Mutating a minibinder against a Rathayibacter DUF3263 protein

The starting design was a 94-residue minibinder that laid its third and fourth helices against a helical surface of its target, a DUF3263 domain-containing protein from an unclassified Rathayibacter.

Target sequence: MTAPKNERPPAPTPREMIELEASFPDRSKRLNVDGRLLTHSDVVRERWGLSETRYWERLFHALGYQMQACLDVNPEVTYRLLGVAARRKKSRADRSMAGLA

Starting binder: MSKLTFEDLKDEDVRKFFEFLKKLLPDEPEEIVLQFLSALRGLVKSPFYSKETARNMVEFIVINHGDPEKFEKMKKSGEFEEFLKELEKVFKNE

All structures and binding effects here were computed, not measured. Binder Phe60 nestled among target Leu63, Gly64, Met67, Leu82, Ala85 and Ala86, while binder Leu43, Phe48 and Met57 gathered around target Tyr79. Binder Asn64 hydrogen-bonded to target Lys89, and binder His65 to the backbone of target Gly64. Every mutation was made on the binder, each round building on the running best.

Round 1 changed Leu43 to Ile and Phe48 to His, and the variant was predicted to be a far worse binder than the start. Both original residues had rested on target Tyr79, with Phe48 also reaching target Glu76. The variant could not be placed reliably, so poorer hydrophobic cover for that tyrosine is only a possible cause.

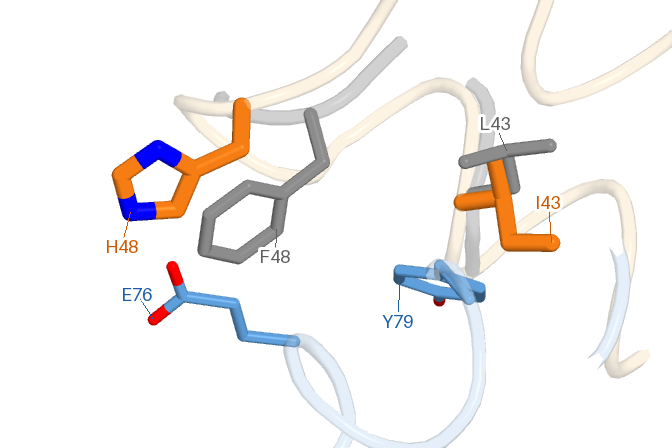
Leu43 to Ile and Phe48 to His overlaid on the earlier pose, with old side chains gray, new ones orange, and target Glu76 and Tyr79 blue. These views use one predicted model apiece and draw its polar contacts as dashes; the description keeps to bonds found in a majority of the models.

Round 2, Phe36 to Trp with Ser46 to Asp, was classed as strongly affinity-reducing in the prediction. Phe36 had leaned on target Met67, and Ser46 had grazed target Tyr79. No dependable complex emerged to show whether added bulk or added charge was responsible.

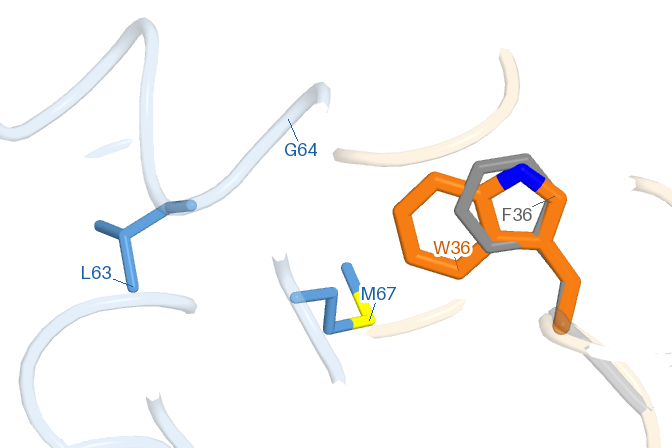
Phe36 to Trp overlaid on the earlier pose, beside target Leu63, Gly64 and Met67.

With Ala39 to Trp, Asn56 to Ser, Met57 to Trp and Phe60 to Met in round 3, affinity was expected to fall sharply. This removed the central aromatic ring and put tryptophans at two positions that had faced target Tyr79. Crowding is plausible, but the binding mode was too uncertain to tell.

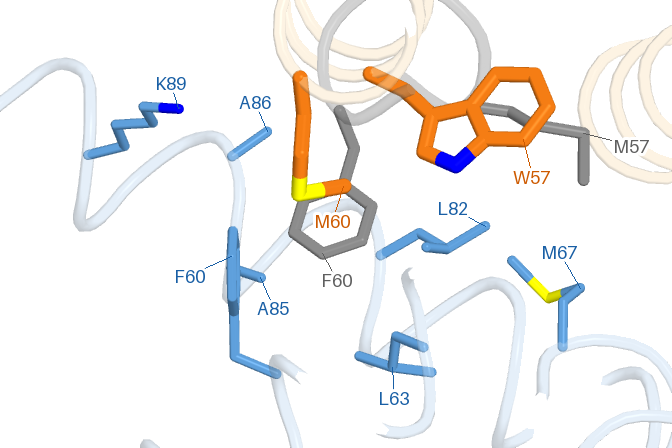
Phe60 to Met and Met57 to Trp, with target residues including Leu63, Met67 and Leu82.

In round 4, Phe36 to Tyr with Ile63 to Leu likely beat the running best on predicted binding, and both were carried forward. Ile63 had touched target Lys89, whereas the leucine lay against target Lys90 too, perhaps fitting their long hydrocarbon stems better. Tyr36 gave up target Met67 and only brushed target Gly64. Neither mutation was tested alone.

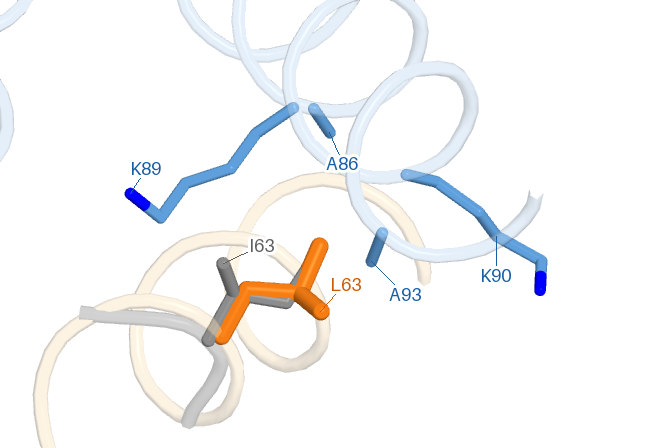
Ile63 to Leu, with target Ala86, Lys89, Lys90 and Ala93.

Round 5 changed Ile61 to Val and Lys75 to Leu, giving a much worse predicted binder than the running best. Ile61 had sat against target Met67, which valine, one carbon smaller, scarcely reached. That suggests lost hydrophobic packing, although position 75, with no lasting target contact in either form, could have affected the binder's own fold.

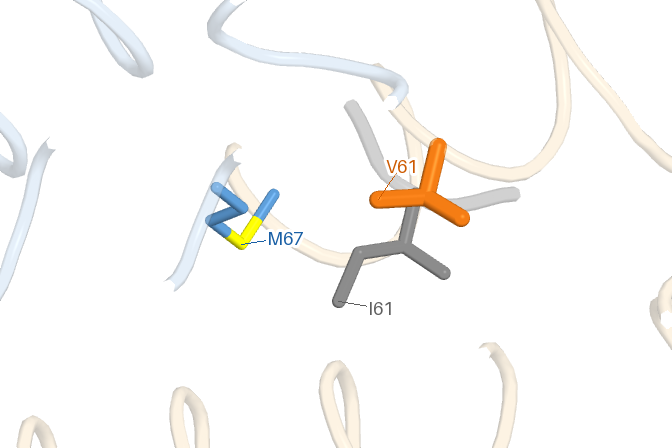
Ile61 to Val, with target Met67.

Round 6, Leu43 to Ala with Phe48 to Gly, was computed to be strongly affinity-reducing. Ala43 still met target Tyr79 and made a backbone hydrogen bond to it, and binder Thr53 joined in. Gly48, however, lost the ring's contacts with target Glu76 and Tyr79. The new interactions apparently could not replace two large hydrophobic side chains.

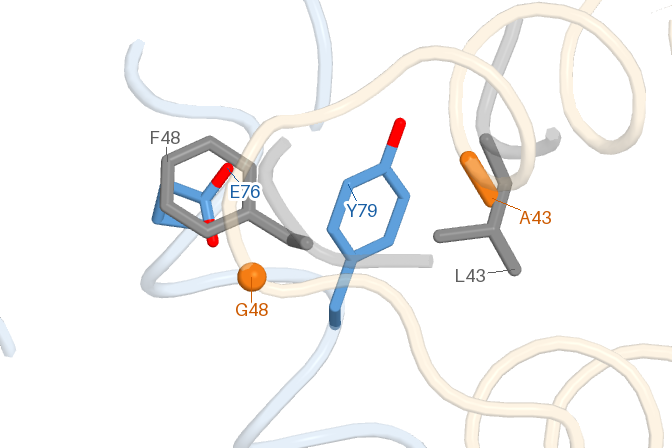
Leu43 to Ala and Phe48 to Gly, with target Glu76 and Tyr79.

When the binder carried Gly42 to Tyr and Leu43 to Val in round 7, its predicted affinity dropped steeply. Gly42 had skimmed target Tyr79 next to Leu43. There may have been no room for a ring there, but the variant had no trustworthy placement to confirm this.

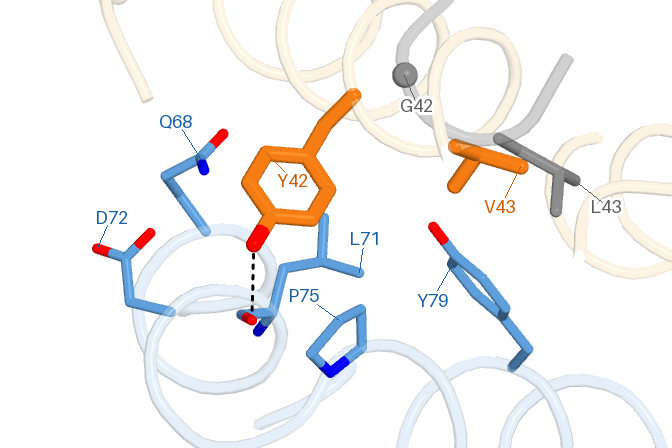
Gly42 to Tyr and Leu43 to Val, with target residues including Leu71, Pro75 and Tyr79.

Round 8 combined Leu43 to Ile, Asn64 to Leu, His65 to Phe and Lys75 to Tyr, and likely lost heavily on modelled binding. Leucine and phenylalanine side chains cannot supply hydrogen bonds like those Asn64 and His65 had made to target Lys89 and Gly64. With the complex unresolved, that explanation remained tentative.

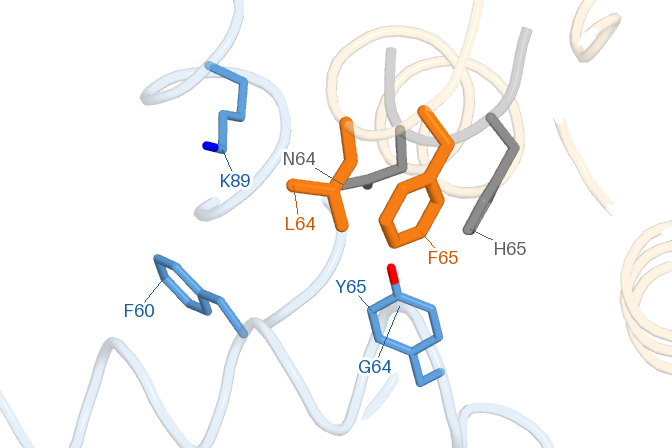
Asn64 to Leu and His65 to Phe, with target Phe60, Gly64, Tyr65 and Lys89.

Round 9 changed Glu59 to Ser, Leu63 to Glu, Asn64 to Asp and His65 to Tyr, producing a far worse predicted binder. Glu63 formed a salt bridge with target Lys89, and the new tyrosine hydrogen-bonded to the backbone of target Tyr65 instead of Gly64. But Ser59 and Asp64 made no stable contact, and binder Glu72 lost its salt bridge to target Lys90. The new charge pair seemingly did not cover those losses.

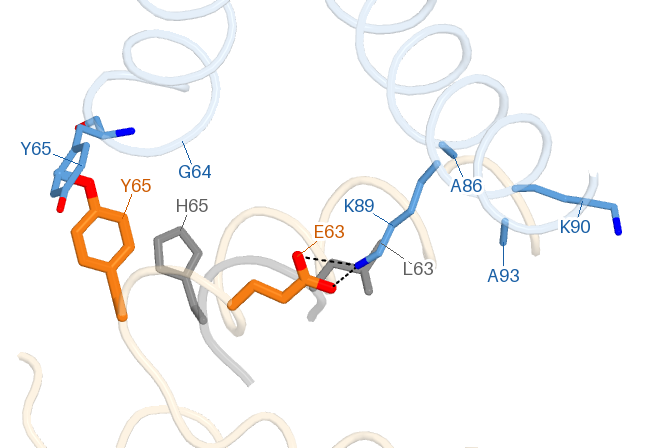
His65 to Tyr and Leu63 to Glu, with target residues including Gly64, Tyr65 and Lys89.

Round 10, Phe48 to His with Leu63 to Val, was predicted to be strongly affinity-reducing. His48 kept target Glu76 and Tyr79 as partners, though with a more polar ring, while the shorter Val63 hardly reached target Lys89. Binder Glu59 gained a salt bridge to that lysine as binder Glu72 lost its own. Reduced hydrophobic contact at either mutated site could explain the result.

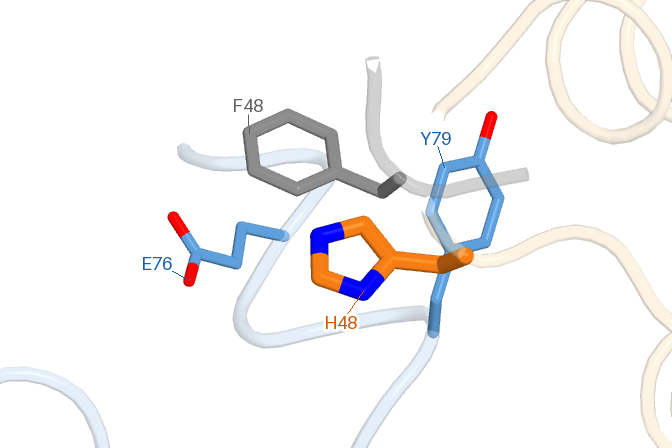
Phe48 to His, with target Glu76 and Tyr79.

With Ser46 to Glu, Phe48 to Tyr, Leu63 to Phe and Glu72 to Asp in round 11, affinity was expected to fall a long way. Glu46 stayed peripheral, Tyr48 added a hydrogen bond to the backbone of target Glu76, and Phe63 traded target Lys90 for Ala93. The shorter Asp72 lost the salt bridge, so releasing target Lys90 may have outweighed several gains elsewhere.

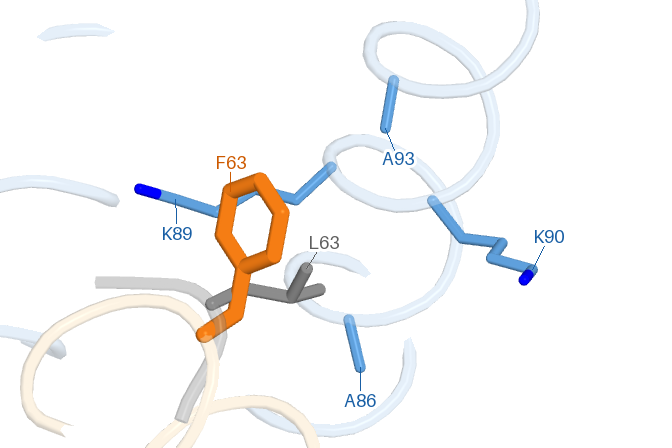
Leu63 to Phe, with target Ala86, Lys89, Lys90 and Ala93.

Round 12 brought Leu43 to Val, Phe48 to Trp, Leu63 to Val and Asn64 to Asp, which likely trailed the running best by a wide margin in predicted binding. The first two positions had held target Tyr79 and the other two target Lys89. No reliable arrangement was found, leaving the cause open.

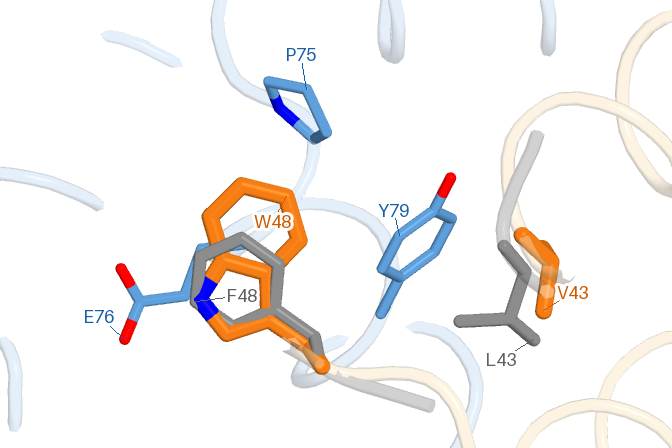
Phe48 to Trp and Leu43 to Val, with target Pro75, Glu76 and Tyr79.

Round 13 changed Tyr36 to Arg and Glu72 to Asp, and the variant was modelled as a much worse binder. Arg36 turned a glancing contact with target Gly64 into a hydrogen bond to its backbone, but Asp72 again failed to pair with target Lys90. The repeat suggests that glutamate's extra carbon mattered, though the arginine may also have carried a cost.

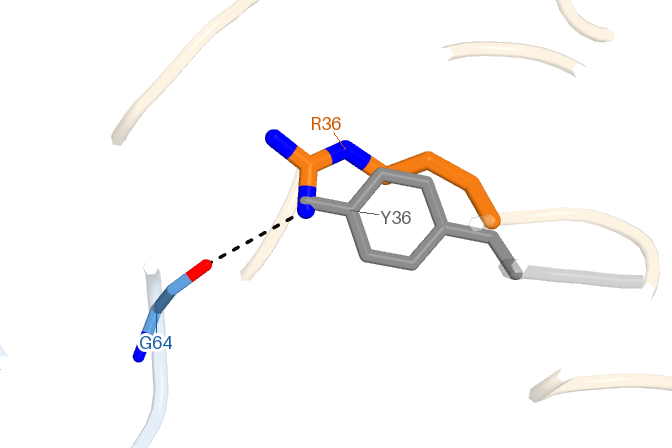
Tyr36 to Arg, with target Gly64.

Round 14, Ile32 to Lys with Thr53 to Val, was classed as affinity-enhancing in the prediction, and both were kept. Thr53 had made no consistent contact, whereas Val53 settled against target Tyr79. Replacing a hydroxyl with a methyl plausibly suited that aromatic neighbor without adding bulk. Position 32 stayed off the target, though an indirect contribution was possible.

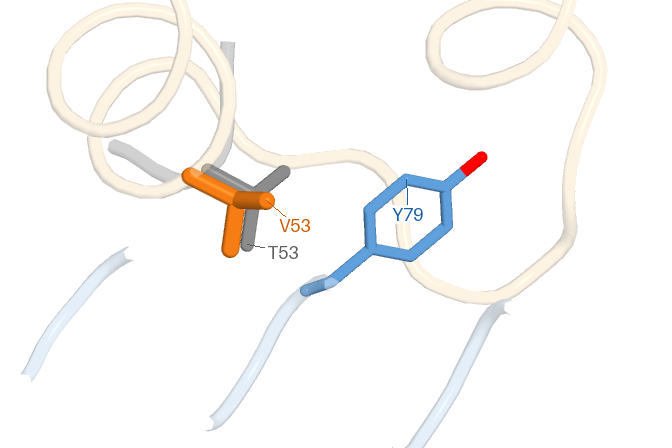
Thr53 to Val, with target Tyr79.

Once the binder carried Ser2 to Glu, Asp11 to Asn, Ala39 to Met and Arg55 to Lys in round 15, its predicted affinity rose, and all four joined the running best. Ala39 had only grazed target Gln68 and Leu71, while methionine lay against both and reached target Met67. Its flexible chain probably filled spare space. The other three positions had no regular target contact, but their effects were not separated from this one.

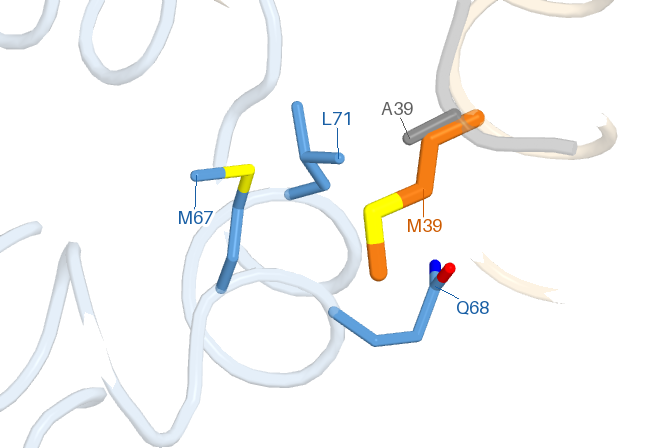
Ala39 to Met, with target Met67, Gln68 and Leu71.

In round 16, Leu43 to Ile, Glu59 to Tyr, Phe60 to Leu and Glu69 to Ile together likely lost badly on computed binding. Ile43 still met target Tyr79, Tyr59 shifted from target Lys90 to Ala86, and Ile69 dropped a faint contact with target Met97. Leu60 retained only target Leu82 and Ala85 from the ring's broad pocket, making underfilling a reasonable suspect.

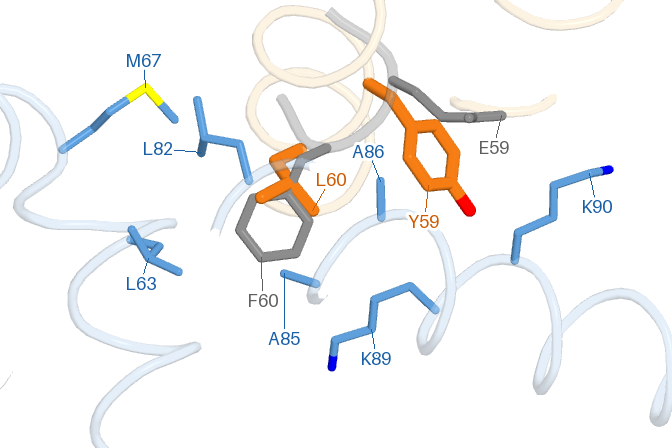
Phe60 to Leu and Glu59 to Tyr, with target residues including Leu82, Ala85, Ala86 and Lys90.

Round 17 changed Asn56 to Thr and His65 to Met, giving a far worse predicted binder than the running best. Thr56 moved from target Gly83 to Leu82 and Ala86. Met65 stayed against target Tyr65 but lacked the hydrogen bond to target Gly64. Binder Phe60, Ile61 and Leu63 also shed contacts, suggesting that the fourth helix sat less snugly.

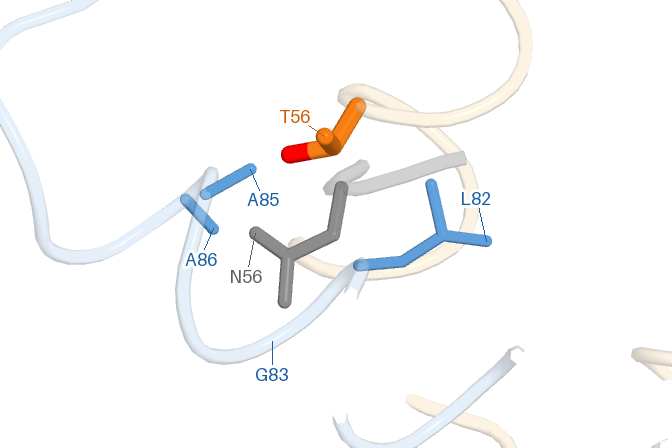
Asn56 to Thr, with target Leu82, Gly83, Ala85 and Ala86.

The overall best was the round 15 design, with a confidently modelled interface and far better predicted binding than the start. It carried Ser2 to Glu, Asp11 to Asn, Ile32 to Lys, Phe36 to Tyr, Ala39 to Met, Thr53 to Val, Arg55 to Lys and Ile63 to Leu.

Final binder: MEKLTFEDLKNEDVRKFFEFLKKLLPDEPEEKVLQYLSMLRGLVKSPFYSKEVAKNMVEFIVLNHGDPEKFEKMKKSGEFEEFLKELEKVFKNE

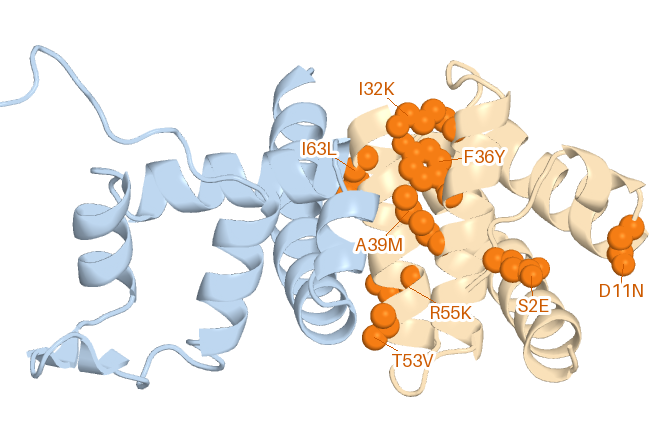
The whole final complex, with the target pale blue, the binder pale orange, and side chains that differ from the start as orange spheres.

Since mutations always came in groups, preferences at single positions are inferences. The predictions favored a well-filled hydrophobic center: binder Phe60 in the pocket around target Leu63, Leu82 and Ala85, binder Met39, Met57 and Ile61 on target Met67, and binder Leu43, Phe48 and Val53 around target Tyr79. At the edge, they favored binder Leu63 and Asn64 along target Lys89, binder Glu72 long enough to pair with target Lys90, and binder His65 hydrogen-bonding to the backbone of target Gly64.

They went against designs that shrank those hydrophobic side chains, replaced binder Leu43, Phe48, Asn64 or His65, shortened binder Glu72, or introduced larger rings such as tryptophan into the interface, and a new hydrogen bond or salt bridge did not rescue such designs. What they favored was modest, aliphatic additions beside existing contacts, with the central ring and its polar supports left in place.